# Designing a minibinder against CFP32

The target is the VOC domain of the putative glyoxylase CFP32 from Mycobacterium tuberculosis.

Target sequence: TPNWVDLQTTDQSAAKKFYTSLFGWGYDDNPVPGGGGVYSMATLNGEAVAAIAPMPPGAPEGMPPIWNTYIAVDDVDAVVDKVVPGGGQVMMPAFDIGDAGRMSFITDPTGAAVGLWQA

Starting binder: DSEEEIEELLMIYRMVKYFAYPFVIAAYIIRYKRKKKRIREEEDEDDEEEEELLDEEFIEEFEELDKEMEEKMENHFEKEIEKILKKELQ

Predicted structure:
Amino acid sequence: TPNWVDLQTTDQSAAKKFYTSLFGWGYDDNPVPGGGGVYSMATLNGEAVAAIAPMPPGAPEGMPPIWNTYIAVDDVDAVVDKVVPGGGQVMMPAFDIGDAGRMSFITDPTGAAVGLWQA
Amino acid sequence: DSEEEIEELLMIYRMVKYFAYPFVIAAYIIRYKRKKKRIREEEDEDDEEEEELLDEEFIEEFEELDKEMEEKMENHFEKEIEKILKKELQ
């Protein structure tokens, strides 16, 4: 199934304005539980296509804004078992997100970080 | 050098909290909105009360997941440090 991407940024208003001008995105804003700000679901033609989020609480100062990429997999545990033998690192072990699915975060041998998602 | 490996792991650990958080939020918001839509479509006399209970439940579930995620990441970090230290003893 398709990947997901989200942006973590220090200035959501500027980012939302920029991507609207580039791609015509609309936004469905949702308060983050626990007072972490607003999570903006980007929409195009009635479909969610990305998200724009604030920096999470406790993020190190000076962290640059980044786009995170998530790759959908059939069996996240099986993929994670191949990561270290393949020369990568497991940044976050496979973890259930309630009944929504299961995710992990890894780096490849070049140091690039990517999320893994199992619906 | 084990000290350099541990410092690298600490940097990775801090970045992982940062990377995983927005996707977890997205998953929970999508679930929450689907549940609210179902409540409204059922046209129950107690829809407002049911939505208020759902709001409270949603906040509690998210806070519990956030806490569990923090604990699992800390435990993973500790186990990785132990592996580094075991290698140094061999």

All structures and binding effects here are predictions from computer-modelled interfaces, not measurements.

## Candidate 1

With F to Y at position 19, A to K at 20 and F to L at 23, the binder is predicted to perform on par with the starting design. Neither can be placed reliably on the target, so the start remains the working design.

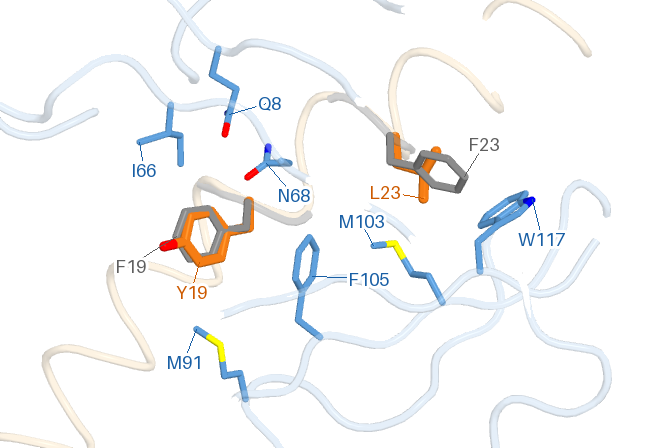
Binder positions 19 (F to Y) and 23 (F to L) near target N68, F105 and W117, with old side chains gray, new ones orange and target residues blue. These views use one predicted model apiece and draw its polar contacts as dashes; the text counts only contacts that most of the models share.

## Candidate 2

Predicted binding after I to L at position 29 is about the same. The substitution only reshapes a hydrophobic side chain in the first helix, and the binder's placement stays uncertain.

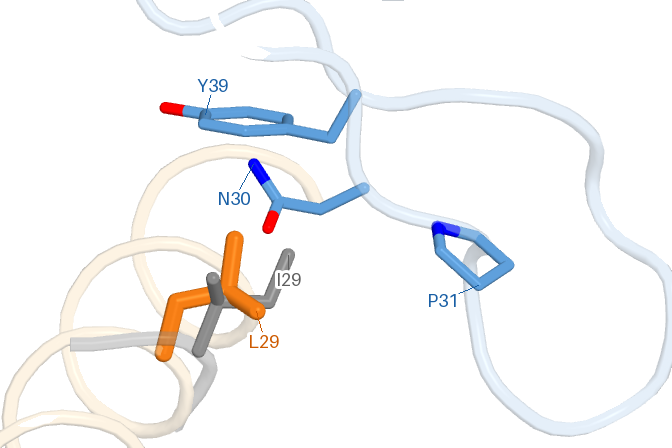
I to L at binder position 29, with target N30, P31 and Y39.

## Candidate 3

Y to E at position 18, A to V at 20 and Y to F at 21 move predicted binding in neither direction. There is still no dependable interface to interpret.

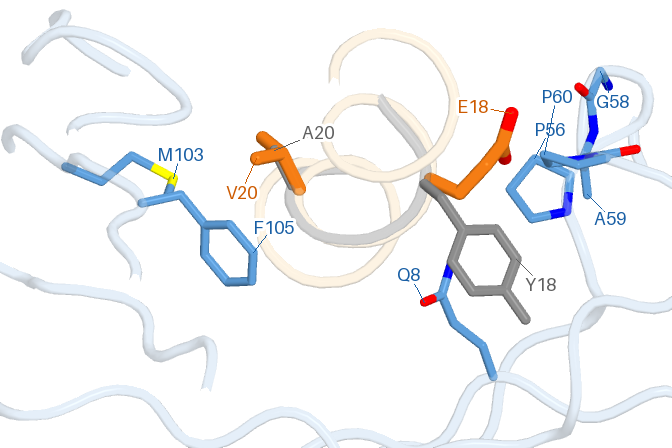
Y to E at binder position 18 and A to V at 20, with target Q8, P56 and F105.

## Candidate 4

Next to the working design, A to W at position 27 is expected to bind about equally well. Even this much added aromatic surface leaves the binding mode unresolved.

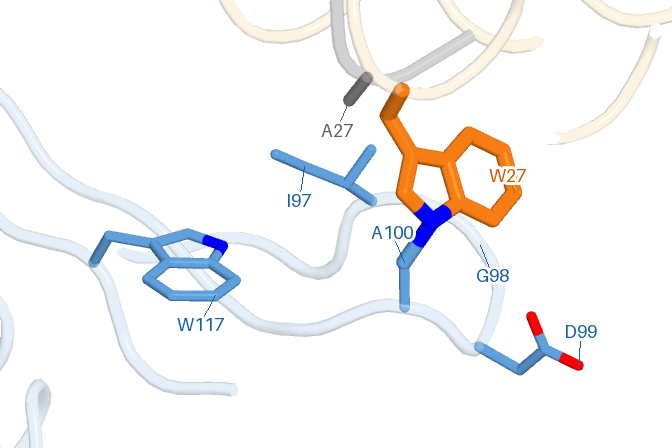
A to W at binder position 27, with target I97, D99 and W117.

## Candidate 5

V to M at position 16 makes modelled binding essentially no different. The longer, flexible side chain brings no settled fit, and the starting design stays.

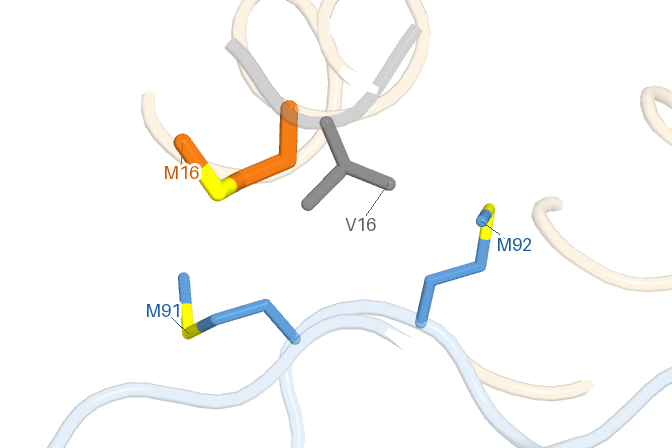
V to M at binder position 16, with target M91 and M92.

## Candidate 6

With F to M at position 19 and D to R at 66, the candidate is a stronger predicted binder and becomes the working design.

A credible complex now appears. Binder M19 rests against the target's N68, F105 and A113, while its backbone hydrogen-bonds to N68 and Y70. R66, on the binder's second helix, makes no consistent target contact. Flexible methionine may fit where a rigid ring could not, but the two substitutions are never tested apart.

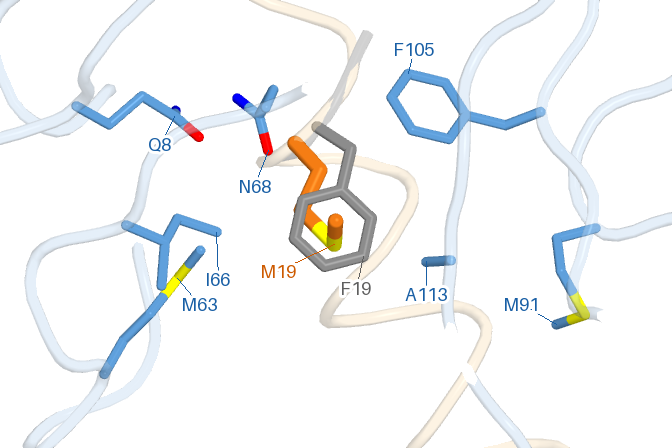
F to M at binder position 19, with target N68, F105 and A113.

## Candidate 7

Combining M to I at position 19, A to V at 26 and M to Q at 73 gives predicted performance on par with the working design, which stays.

Binder I19 keeps target F105 and the backbone bond to N68, but loses A113 and the bond to Y70. V26 meets target Y39 as alanine did, while Q73 only grazes target M91 and M92. New contacts elsewhere, including binder F62 with target V32, may offset the losses.

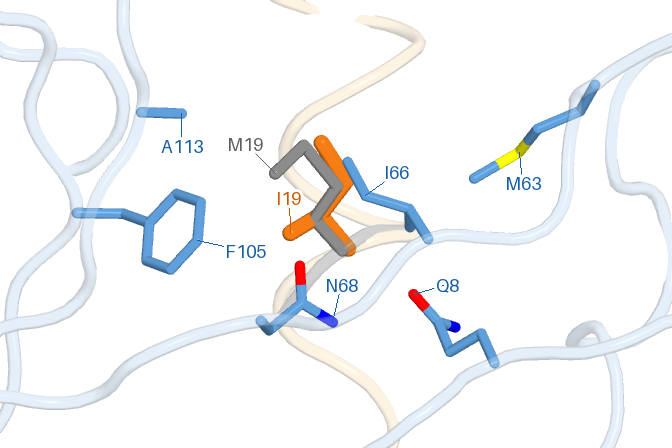
M to I at binder position 19, with target N68, F105 and A113.

## Candidate 8

Predicted binding after F to Y at position 23 and M to F at 73 is weaker.

Binder F23 had nestled among the target's W4, Y70, I97, M103 and W117, and binder M73 against target M92. The variant cannot be placed reliably. A hydroxyl might crowd that hydrophobic pocket, or the new ring at 73 might fit poorly.

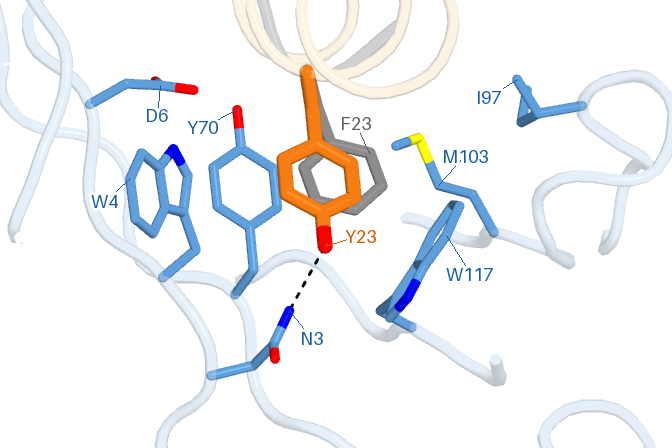
F to Y at binder position 23, with target W4, Y70 and W117.

## Candidate 9

F to E at position 23 with E to Y at 63 sends predicted binding downward.

Again the placement becomes uncertain. Binder E63 had only brushed target P33 and G34, so suspicion falls on position 23, where burying a charge among hydrophobic residues would be costly.

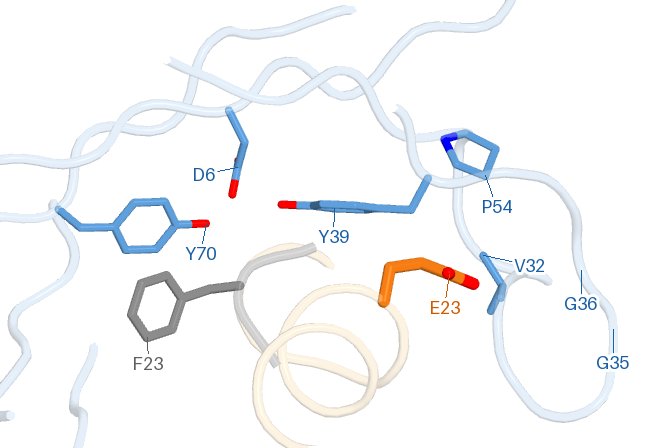
F to E at binder position 23, laid onto the earlier design's pose, with target D6, Y39 and Y70.

## Candidate 10

With Y to F at position 18 and R to K at 31, the candidate is expected to bind about as well as the working design. Neither is carried forward.

Binder F18 still lies along the target loop containing P56, P60 and M63, and keeps its backbone bond to Q8. Tyrosine's hydrogen bond to target G58 disappears and seems dispensable. Binder K31 preserves the salt bridge to target D99.

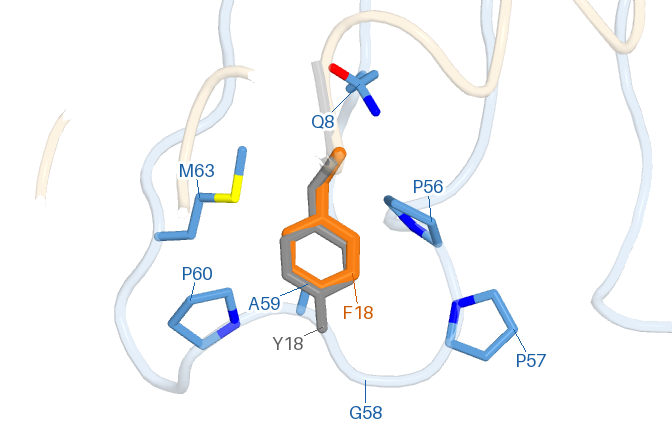
Y to F at binder position 18, with target P56, G58 and P60.

## Candidate 11

Y to M at position 18 and F to D at 62 make predicted binding weaker, and leave no dependable placement.

Binder Y18 had lain against the target's P56 loop, and binder F62 against target P33. Aromatic rings stack well on prolines, so losing either could explain the drop.

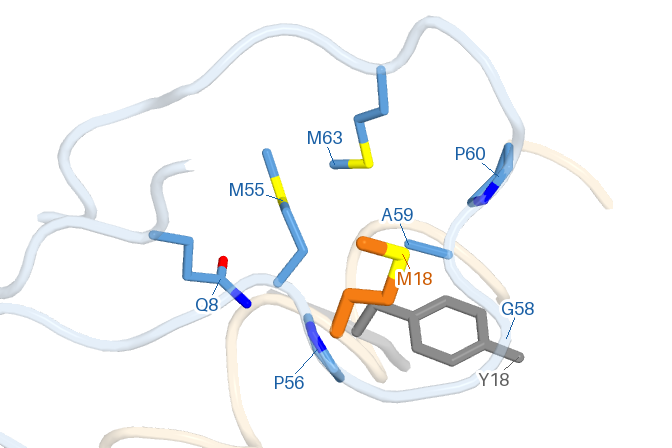
Y to M at binder position 18, with target P56, P60 and M63.

## Candidate 12

With F to N at position 23 and A to K at 26, the candidate is about as effective a predicted binder as the working design, which is retained.

Binder N23 keeps only target Y70 and M103 from the pocket, but K26 reaches target W4 as well as Y39. Lysine's long carbon chain may replace some lost packing. In this pairing, at least, position 23 tolerates a small, neutral polar residue.

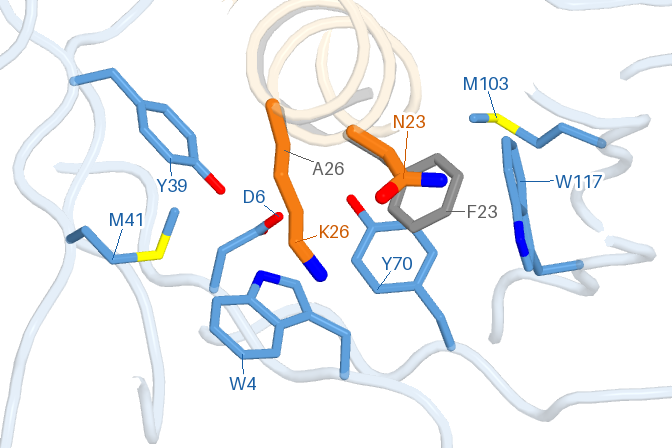
F to N at binder position 23 and A to K at 26, with target W4, Y39 and Y70.

## Candidate 13

The variant with Y to H at position 21, A to N at 26 and K to L at 33 performs worse in the predictions.

Binder Y21 had touched target P56 and P57, and A26 target Y39. Binder K33 had formed a salt bridge to target D28 and a hydrogen bond to N30, both impossible for leucine. With the placement now uncertain, no single cause can be identified.

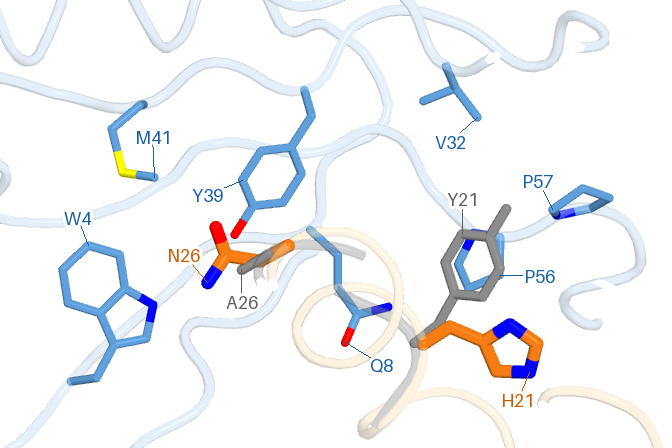
Y to H at binder position 21 and A to N at 26, with target Y39, P56 and P57.

## Candidate 14

Predicted binding after P to S at position 22 is far stronger, and this becomes the working design.

Binder P22 had pressed against target D6, Q8 and A53, with a backbone bond to Y39. Serine keeps the Q8 contact and hydrogen-bonds to D6, plausibly giving that acidic group a partner proline could not supply. Removing proline may also relax the first helix. Some contacts fade, but binder L9, M19 and V24 gain target M91, V114 and I97, respectively.

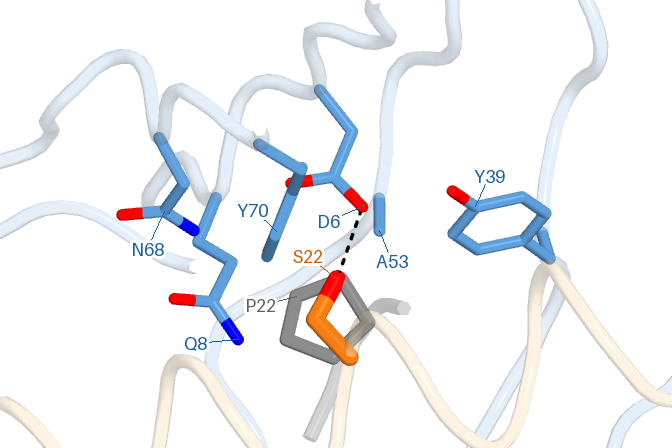
P to S at binder position 22, with target D6, Q8 and Y39.

## Candidate 15

Y to M at position 13, M to R at 19 and A to Q at 27 send predicted binding sharply downward.

Binder R19 hydrogen-bonds to target N68 and reaches I66, but gives up A113 and V114. M13 loses tyrosine's faint touch on target M91, while Q27 adds target W117. A charge in methionine's largely hydrophobic site is a plausible cause, though it is not isolated.

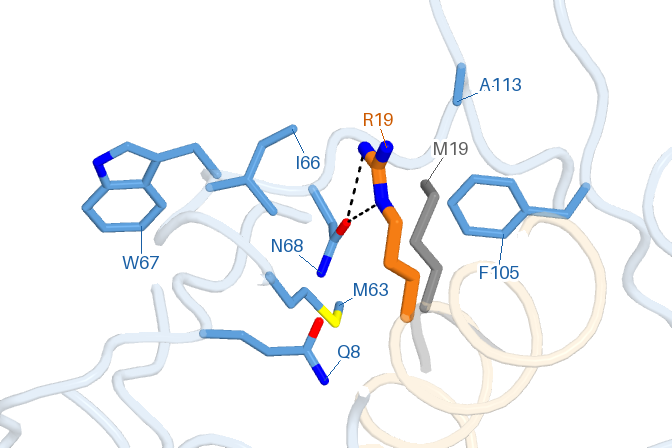
M to R at binder position 19, with target I66, N68 and F105.

## Candidate 16

Next to the working design, the variant with L to Y at position 9, V to T at 16 and F to Y at 23 is predicted to bind far worse.

Binder Y9 gains target Q89 and a hydrogen bond to the V90 backbone. T16 keeps target M91 and F105, but brings a hydroxyl to those oily neighbours. Y23 loses target W4. Both candidates carrying Y23 decline, suggesting that the enlarged ring fits poorly, although neither tests it alone.

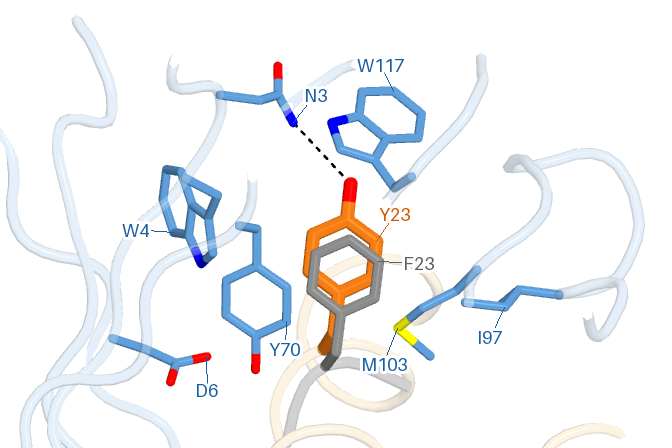
F to Y at binder position 23, with target W4, M103 and W117.

## Candidate 17

I to M at position 12, Y to L at 28 and M to I at 73 make predicted binding far stronger, and all are kept.

Binder position 12 shifts from target M91 to T107. L28 only skims target I97, which tyrosine had leaned on, and I73 retains target M92. On the second helix, binder M69 gains target M92, while K72 gains P93 and a hydrogen bond to the A94 backbone. That helix may be better seated, but no one substitution can take the credit.

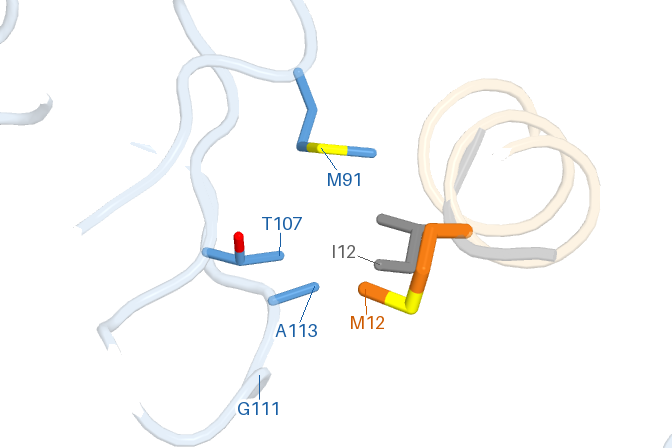
I to M at binder position 12, with target M91 and T107.

## What the predictions favor

Candidate 17 is the best design overall, with a confidently modelled interface and far stronger predicted binding than the start. It carries the substitutions from candidates 6, 14 and 17.

Final binder: DSEEEIEELLMMYRMVKYMAYSFVIAALIIRYKRKKKRIREEEDEDDEEEEELLDEEFIEEFEELRKEMEEKIENHFEKEIEKILKKELQ

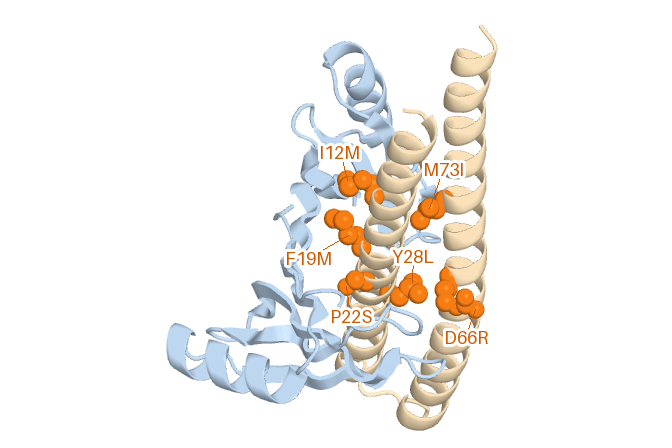
The final complex, with the target pale blue, the binder pale orange and side chains that differ from the start as orange spheres.

The predictions favor a mostly hydrophobic first helix with well-placed polar partners. The clearest lesson is serine rather than proline at binder position 22, facing target D6. Around it, they favor an aromatic ring at 18 along the target's P56 loop, methionine or isoleucine at 19 beside target F105, and phenylalanine at 23 in the pocket by target W4 and W117, though asparagine there is tolerated alongside K26.

Positive residues at binder positions 31 and 33 complement target D99 and D28. The best design also has methionine at 12 against target T107, while its second helix sets F62 against target P33, and M69 and I73 against target M92.

Changes to avoid, with the caveat that each came with other substitutions, are arginine at binder position 19, tyrosine or glutamate at 23, and removing the rings at 18 and 62 or the charge at 33.